# A nanobody against a biotin-requiring enzyme from Strongyloidea

The surface this nanobody covers combines the target's N-terminal segment with neighbouring strands and loops, where hydrophobic side chains lie among lysines. The target is a biotin-requiring enzyme from Strongyloidea, possibly a single domain of it.

Target sequence: MQRPKEQKTDRKQHGAPMKGLIRDVKVKPGDQVKYSQTLFTVSAMKMEIGVKSKTAGTVKAVLFPAGTFVEAGDLVVLIDPR

Starting nanobody: QVQLAESGGGLVQAGGSLRLSCAASGRTNNLLTMGWFRQAPGKERDFVAGITLLVPGTYYADSVKGRFTITRDNYKNTLYLQMDSLKPEDTAVYYCKGLFPSGSRNPVADVWGQGTLVTVSS

This is the structural model for those sequences.
Amino acid sequence: MQRPKEQKTDRKQHGAPMKGLIRDVKVKPGDQVKYSQTLFTVSAMKMEIGVKSKTAGTVKAVLFPAGTFVEAGDLVVLIDPR
Amino acid sequence: QVQLAESGGGLVQAGGSLRLSCAASGRTNNLLTMGWFRQAPGKERDFVAGITLLVPGTYYADSVKGRFTITRDNYKNTLYLQMDSLKPEDTAVYYCKGLFPSGSRNPVADVWGQGTLVTVSS
């Protein structure tokens, strides 16, 4: 069972930027989001990074809840840009 | 190839309860998420509730939080939606959705059931 990975050139796909813990997931499927709106946060070491939406649209999917340990590139949120 | 089949819809009075079922069959081992959506007449299909499967978590639309409960029986590959304290605004066709890993260009793909009608009368 392999976790889907973000394709970084696709602005619909949002993955973990680094190995760490998903601290918060700020959206749920069906939410409307704007460009640059924070979707989820990942913490590692003494850093916390917000992953921002690369496009406006509707949240198509959230693959993991807060508290999930992730590897860099693990796909977490998909946006439908409509 | 995965197939989803909803059941449990019907007519119920306001304040009542219903339990919807979504039976998954076929190649179900790769499910990433499952969820319920609903579509009222003249409106878009709206998210109701969902679960994540690789690491379990649940999500609810604000309008149903505290009244609806999503659960899954892994043995039967069946998703449930327990709907309590039903209101006329809950009237809709309810759809089950599954999300799967896909090919390299589209990392995920959707599958939908046929829908089951829930009518809540006052």

All structures and binding effects here are computed, and only experiments could confirm them. Numbering is sequential along each chain and follows no antibody scheme. Each design is made from, and compared with, the working design, meaning the best so far.

## The binder's loops around target Leu63 and Phe64

Q: Binder Thr52, in CDR2, rests against target Leu63 and Phe64, while Arg105, in CDR3, grazes Gln7. Does T52W with R105T compromise predicted binding?

A: Yes, severely. Trp52 adds target Pro65 and hydrogen bonds to the Val62 and Leu63 backbone, and Thr105 brushes Gln7, Asp10 and Gln13. However, binder Thr33, Val55 and Tyr59 lose their packing against Leu63, Thr68 and Val62, respectively. The bulky indole may displace its neighbours.

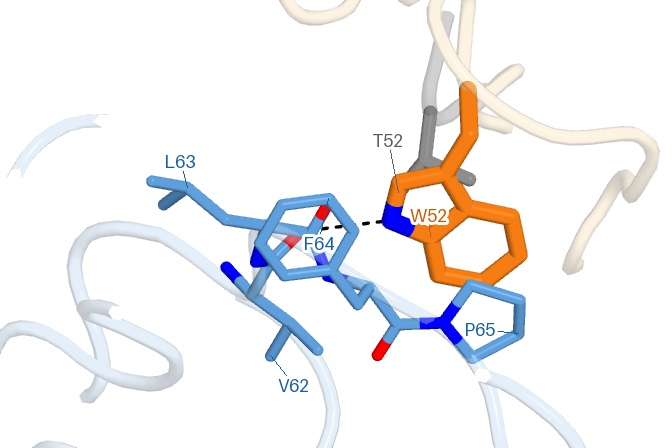
T52W beside target Val62, Leu63, Phe64 and Pro65, with the old side chain gray, the new one orange and target residues blue. The close-ups each come from a single predicted structure, whose polar contacts are dashed; only those that persist from model to model count as bonds in the text.

Q: In CDR3, Lys97 hydrogen-bonds to the backbone of target Lys60, and Pro107 lies against Gln13 and Leu75. Is predicted binding better after K97A and P107T, or not?

A: It is far worse, and the binder cannot be placed reliably. Alanine has no side-chain donor, and threonine lacks proline's rigidity, so either change could be responsible.

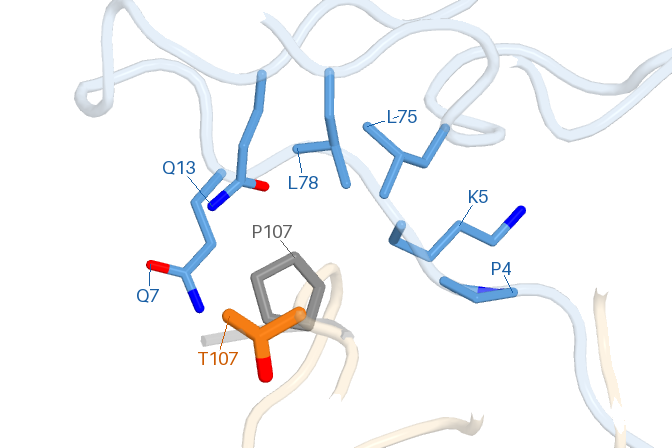
P107T laid onto the earlier pose, near target Gln7, Gln13, Leu75 and Leu78.

Q: Asn29, in CDR1, skims target Met1. Tyr59, in CDR2, contacts Val62 and hydrogen-bonds to the Phe64 backbone. How would you characterise the effect of N29S with Y59G?

A: Strongly unfavourable for predicted binding. Ser29 still skims Met1, but Gly59 makes no lasting contact and the binder shifts. Losing the tyrosine's ring and hydroxyl is the likelier cause.

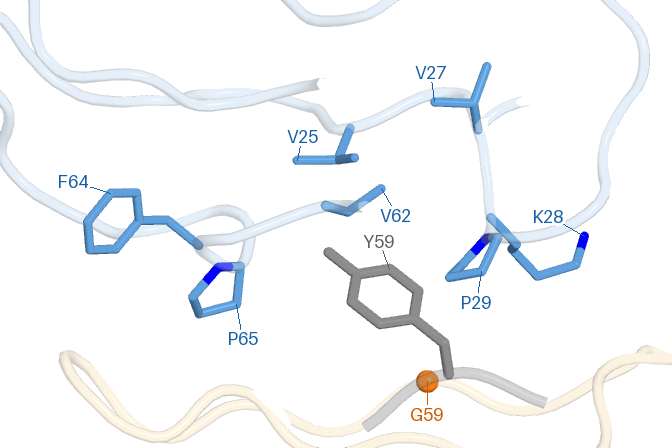
Y59G beside target Pro29, Val62 and Phe64.

Q: Binder Thr52 meets target Leu63 and Phe64, and Val55 meets Phe64, Pro65 and Thr68. Do T52L and V55I do anything to predicted binding?

A: Yes, they weaken it greatly. Leu52 adds Pro65 and Ile55 keeps the valine's partners, so the contacts do not explain the drop. Both designs that enlarge residue 52 suffer, which hints at limited room.

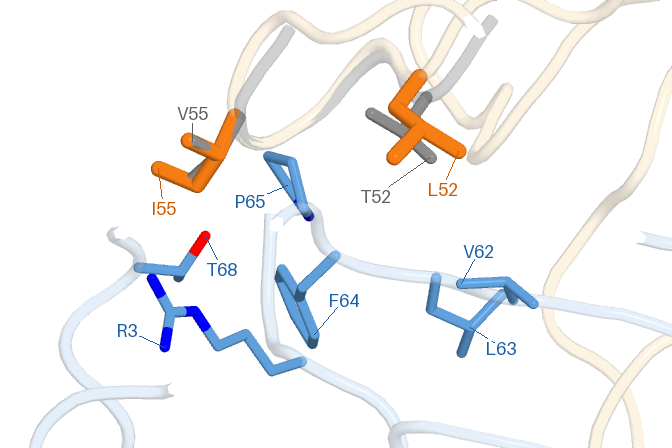
T52L and V55I beside target Leu63, Phe64, Pro65 and Thr68.

Q: Leu32, in CDR1, sits against target Pro4 and Leu63, while Tyr59 engages Val62 and the Phe64 backbone. Is any binding penalty expected from L32P with Y59F?

A: Yes, a heavy one, with no dependable model of the complex. Proline may distort CDR1, and phenylalanine lacks the hydrogen-bonding hydroxyl. Their effects cannot be separated.

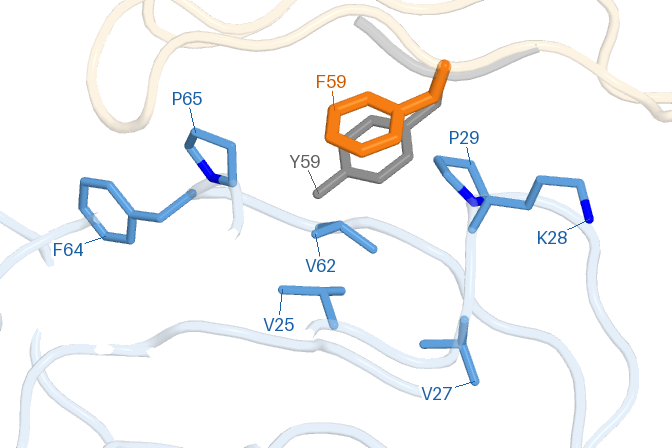
Y59F laid onto the earlier pose, near target Pro29, Val62 and Phe64.

## CDR3 and the margins of the interface

Q: Binder Arg105 grazes target Gln7, and Val108 contacts Leu78. Is the design with R105S and V108I predicted to bind less well than the working design?

A: No, it is predicted to bind better, and it becomes the working design. Ser105 still grazes Gln7. Ile108 spans target Leu75 and Leu78, while binder Pro107 lets go of Leu75. The extra carbon plausibly suits these leucines, though removing the arginine may also help.

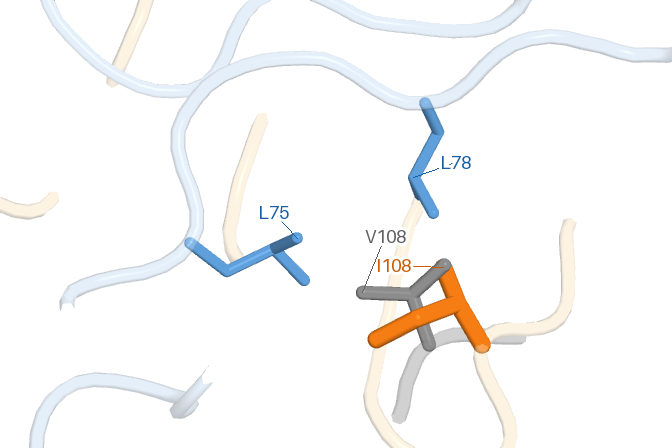
V108I beside target Leu75 and Leu78.

Q: Binder Asn29 and Ser105 make only glancing contact with target Met1 and Gln7, respectively. Does N29I with S105T compromise predicted binding?

A: Yes, it does. Ile29 drifts off the target, while Thr105 still brushes Gln7. Such small contact changes leave the reason unclear.

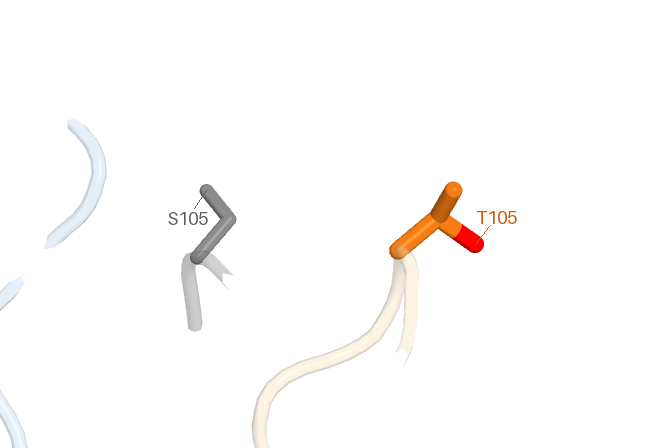
S105T with the old binder laid onto the new pose, and no target residue close enough to be drawn.

Q: Gly57, in CDR2, just reaches target Pro65, and Ser105 grazes Gln7. Is predicted binding better after G57Q and S105D, or not?

A: It is much worse. Gln57 settles against Pro65, but Asp105 has no stable partner, binder Thr33 loses Leu63, and Val55 loses Thr68. Glycine permits backbone shapes that other residues resist, so replacing it may disturb CDR2.

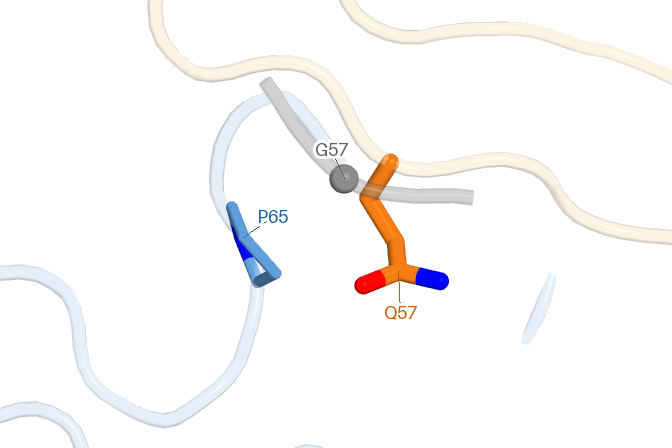
G57Q beside target Pro65.

## CDR1 and CDR2, from target Met1 to Thr68

Q: Binder Gly57 skims target Pro65. Tyr59 now contacts Lys28, Pro29 and Val62, and still bonds to the Phe64 backbone. How would you characterise G57W with Y59F?

A: Predicted binding suffers badly, and the binder's position becomes uncertain. Both designs containing Y59F end this way, which suggests that the hydroxyl matters, but a tryptophan replacing glycine could be disruptive by itself.

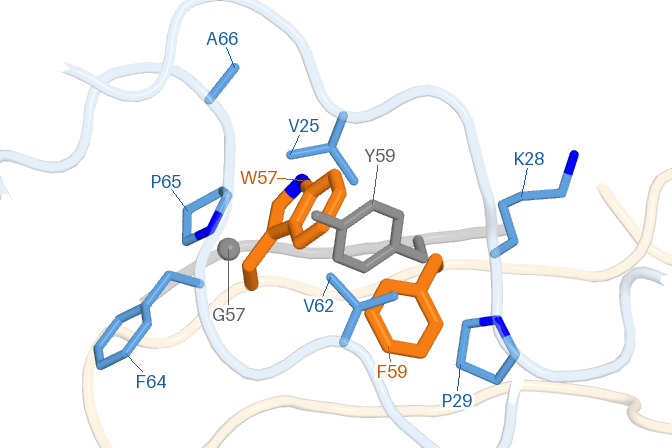
G57W and Y59F near target Lys28, Pro29, Val62, Phe64 and Pro65.

Q: Binder Val55 lies against target Phe64, Pro65 and Thr68, while Asn106, in CDR3, has no consistent partner. Do V55S and N106H affect predicted binding at all?

A: Yes, they weaken it sharply. Ser55 keeps Phe64 and Thr68, even hydrogen-bonding to the latter, but loses Pro65. His106 remains unengaged. The new bond probably repays too little of the lost hydrophobic burial.

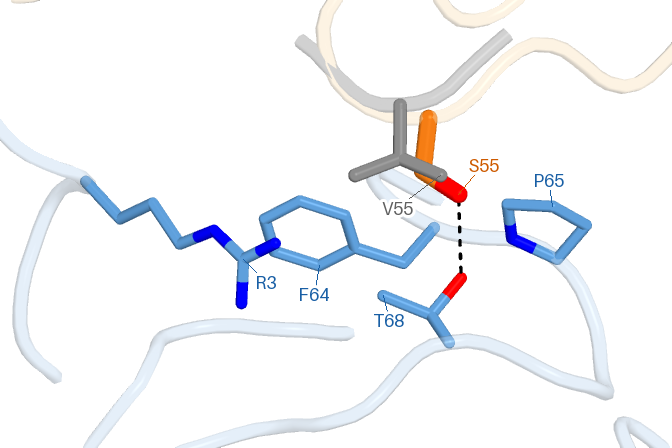
V55S beside target Phe64, Pro65 and Thr68.

Q: Binder Leu32 now contacts target Met1, Pro4 and Leu63, and Leu99, in CDR3, covers Ala61. Is any binding penalty expected from L32G with L99G?

A: Yes, a large one, and no trustworthy pose emerges. The glycines remove hydrophobic surface and probably loosen both loops.

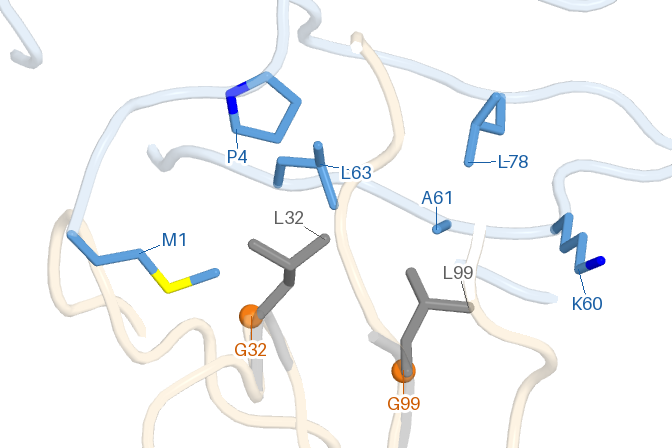
L32G and L99G laid onto the earlier pose, near target Met1, Pro4, Ala61 and Leu63.

Q: Binder Val55 meets target Phe64, Pro65 and Thr68, while Tyr59 meets Lys28, Pro29, Val62 and the Phe64 backbone. Is the design with V55G and Y59W predicted to bind less well than the working design?

A: Yes, far less well. Gly55 disengages. Trp59 spreads across Lys28, Pro29, Val62, Phe64 and Pro65 but lacks the tyrosine's hydrogen bond, while binder Thr52 gains one to the Leu63 backbone. These gains apparently cannot offset the losses.

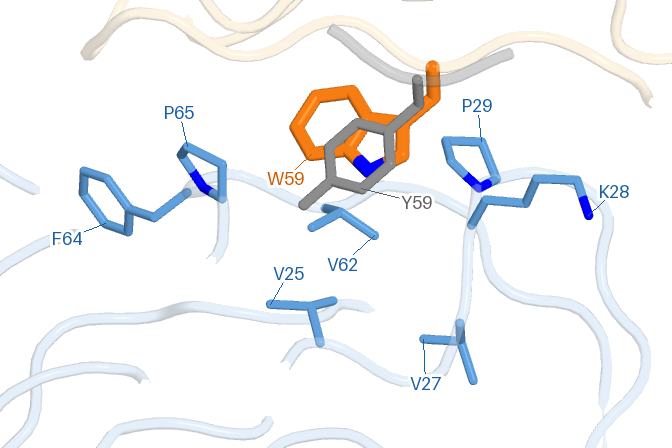
Y59W beside target Lys28, Pro29, Val62, Phe64 and Pro65.

Q: Binder Asn29 brushes target Met1, and Gly57 brushes Pro65. Does N29S with G57A compromise predicted binding?

A: Yes, it is weaker. Ser29 slips off the target and Ala57 presses against Pro65. As in the G57Q design, binder Thr33 loses Leu63 and Val55 loses Thr68. The repetition suggests that even a methyl group at position 57 unsettles the fit.

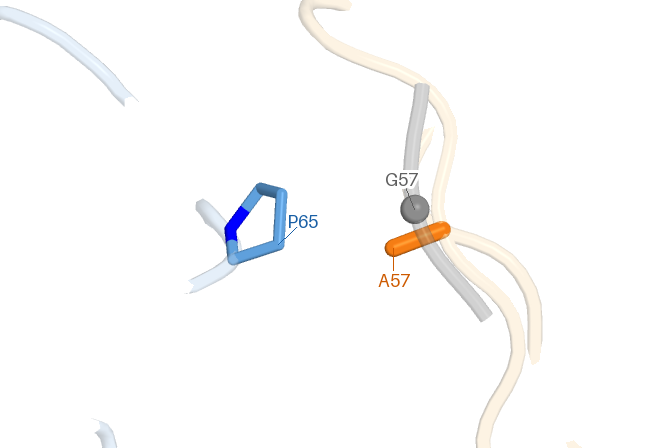
G57A beside target Pro65.

Q: Binder Leu32 touches target Met1, Pro4 and Leu63, and Leu54, in CDR2, touches Met1, Arg3 and Phe64. Is predicted binding better after L32D and L54H, or not?

A: It is far worse, with no reliable placement of the binder. Charged or polar groups are costly to bury, so both probably suit this largely nonpolar patch poorly.

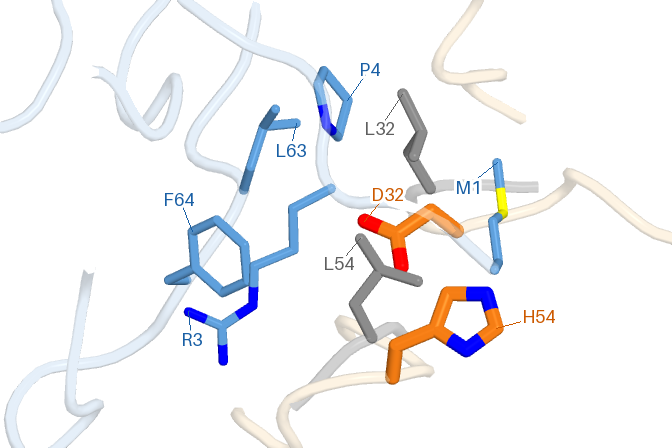
L32D and L54H laid onto the earlier pose, near target Met1, Arg3, Pro4, Leu63 and Phe64.

## CDR3 at the target's N-terminus and Lys60

Q: In CDR3, Pro101 rests against target Met1, while Pro107 no longer holds a lasting contact. How would you characterise P101I with P107R?

A: Favourable: predicted binding improves, and this becomes the working design. Ile101 reaches both Met1 and Pro4, Arg107 stays unengaged, and binder Ile108 loses Leu75. Broader hydrophobic contact at 101 is a plausible reason, although removing either proline could also reshape the loop.

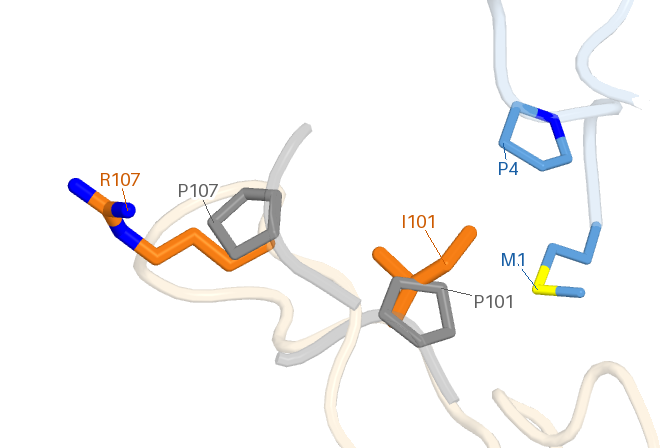
P101I and P107R, with target Met1 and Pro4.

Q: Pro56, in CDR2, skims target Pro65, and binder Lys97 hydrogen-bonds to the Lys60 backbone. Do P56M and K97E do anything to predicted binding?

A: Not really; it is about the same, and the working design stays. Met56 still skims Pro65, while Glu97 forms a salt bridge with Lys60. One polar link may simply stand in for another.

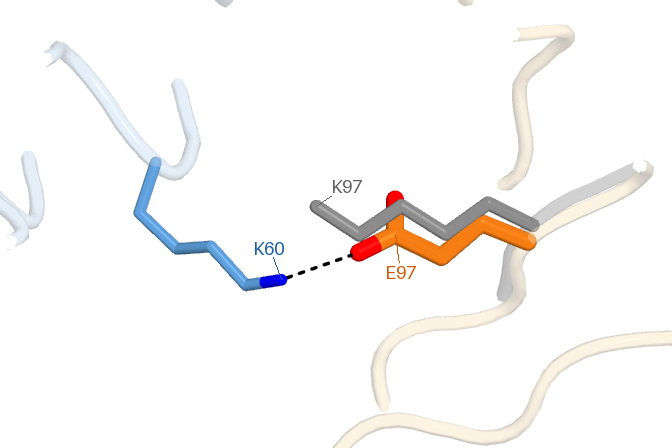
K97E beside target Lys60.

## The interface as a whole

The best design carries P101I, R105S, P107R and V108I, all in CDR3. It is predicted to bind better than the starting nanobody, with a confidently modelled interface.

Final sequence: QVQLAESGGGLVQAGGSLRLSCAASGRTNNLLTMGWFRQAPGKERDFVAGITLLVPGTYYADSVKGRFTITRDNYKNTLYLQMDSLKPEDTAVYYCKGLFISGSSNRIADVWGQGTLVTVSS

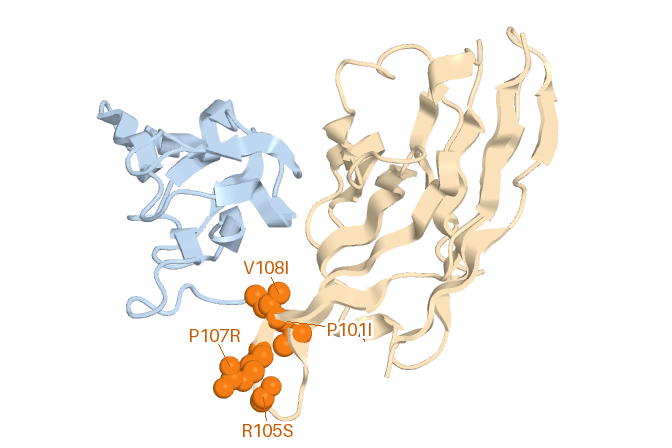
The final complex, with the target pale blue, the binder pale orange and side chains that differ from the start as orange spheres.

Because substitutions come in pairs, each preference below is an inference. The predictions favour the original CDR2 around target Leu63 to Thr68: compact Thr52, hydrophobic Leu54 and Val55, glycine at 57, and Tyr59, which pairs ring contact at Pro29 and Val62 with a hydrogen bond to the Phe64 backbone.

They also favour aliphatic side chains on the other nonpolar patches, with binder Leu32 and Ile101 at target Met1 and Pro4, and Ile108 at Leu78. Framework Phe47 covers Pro29. The target's lysines take polar partners: binder Asp62 and Asp110 form salt bridges with Lys28 and Lys60, respectively, and position 97 appears to accept either lysine or glutamate.

The predictions argue against enlarging residues 52 or 57, replacing Tyr59, and turning the hydrophobic contacts into glycine or polar residues. Added contacts alone are a poor guide, especially when they cost existing ones.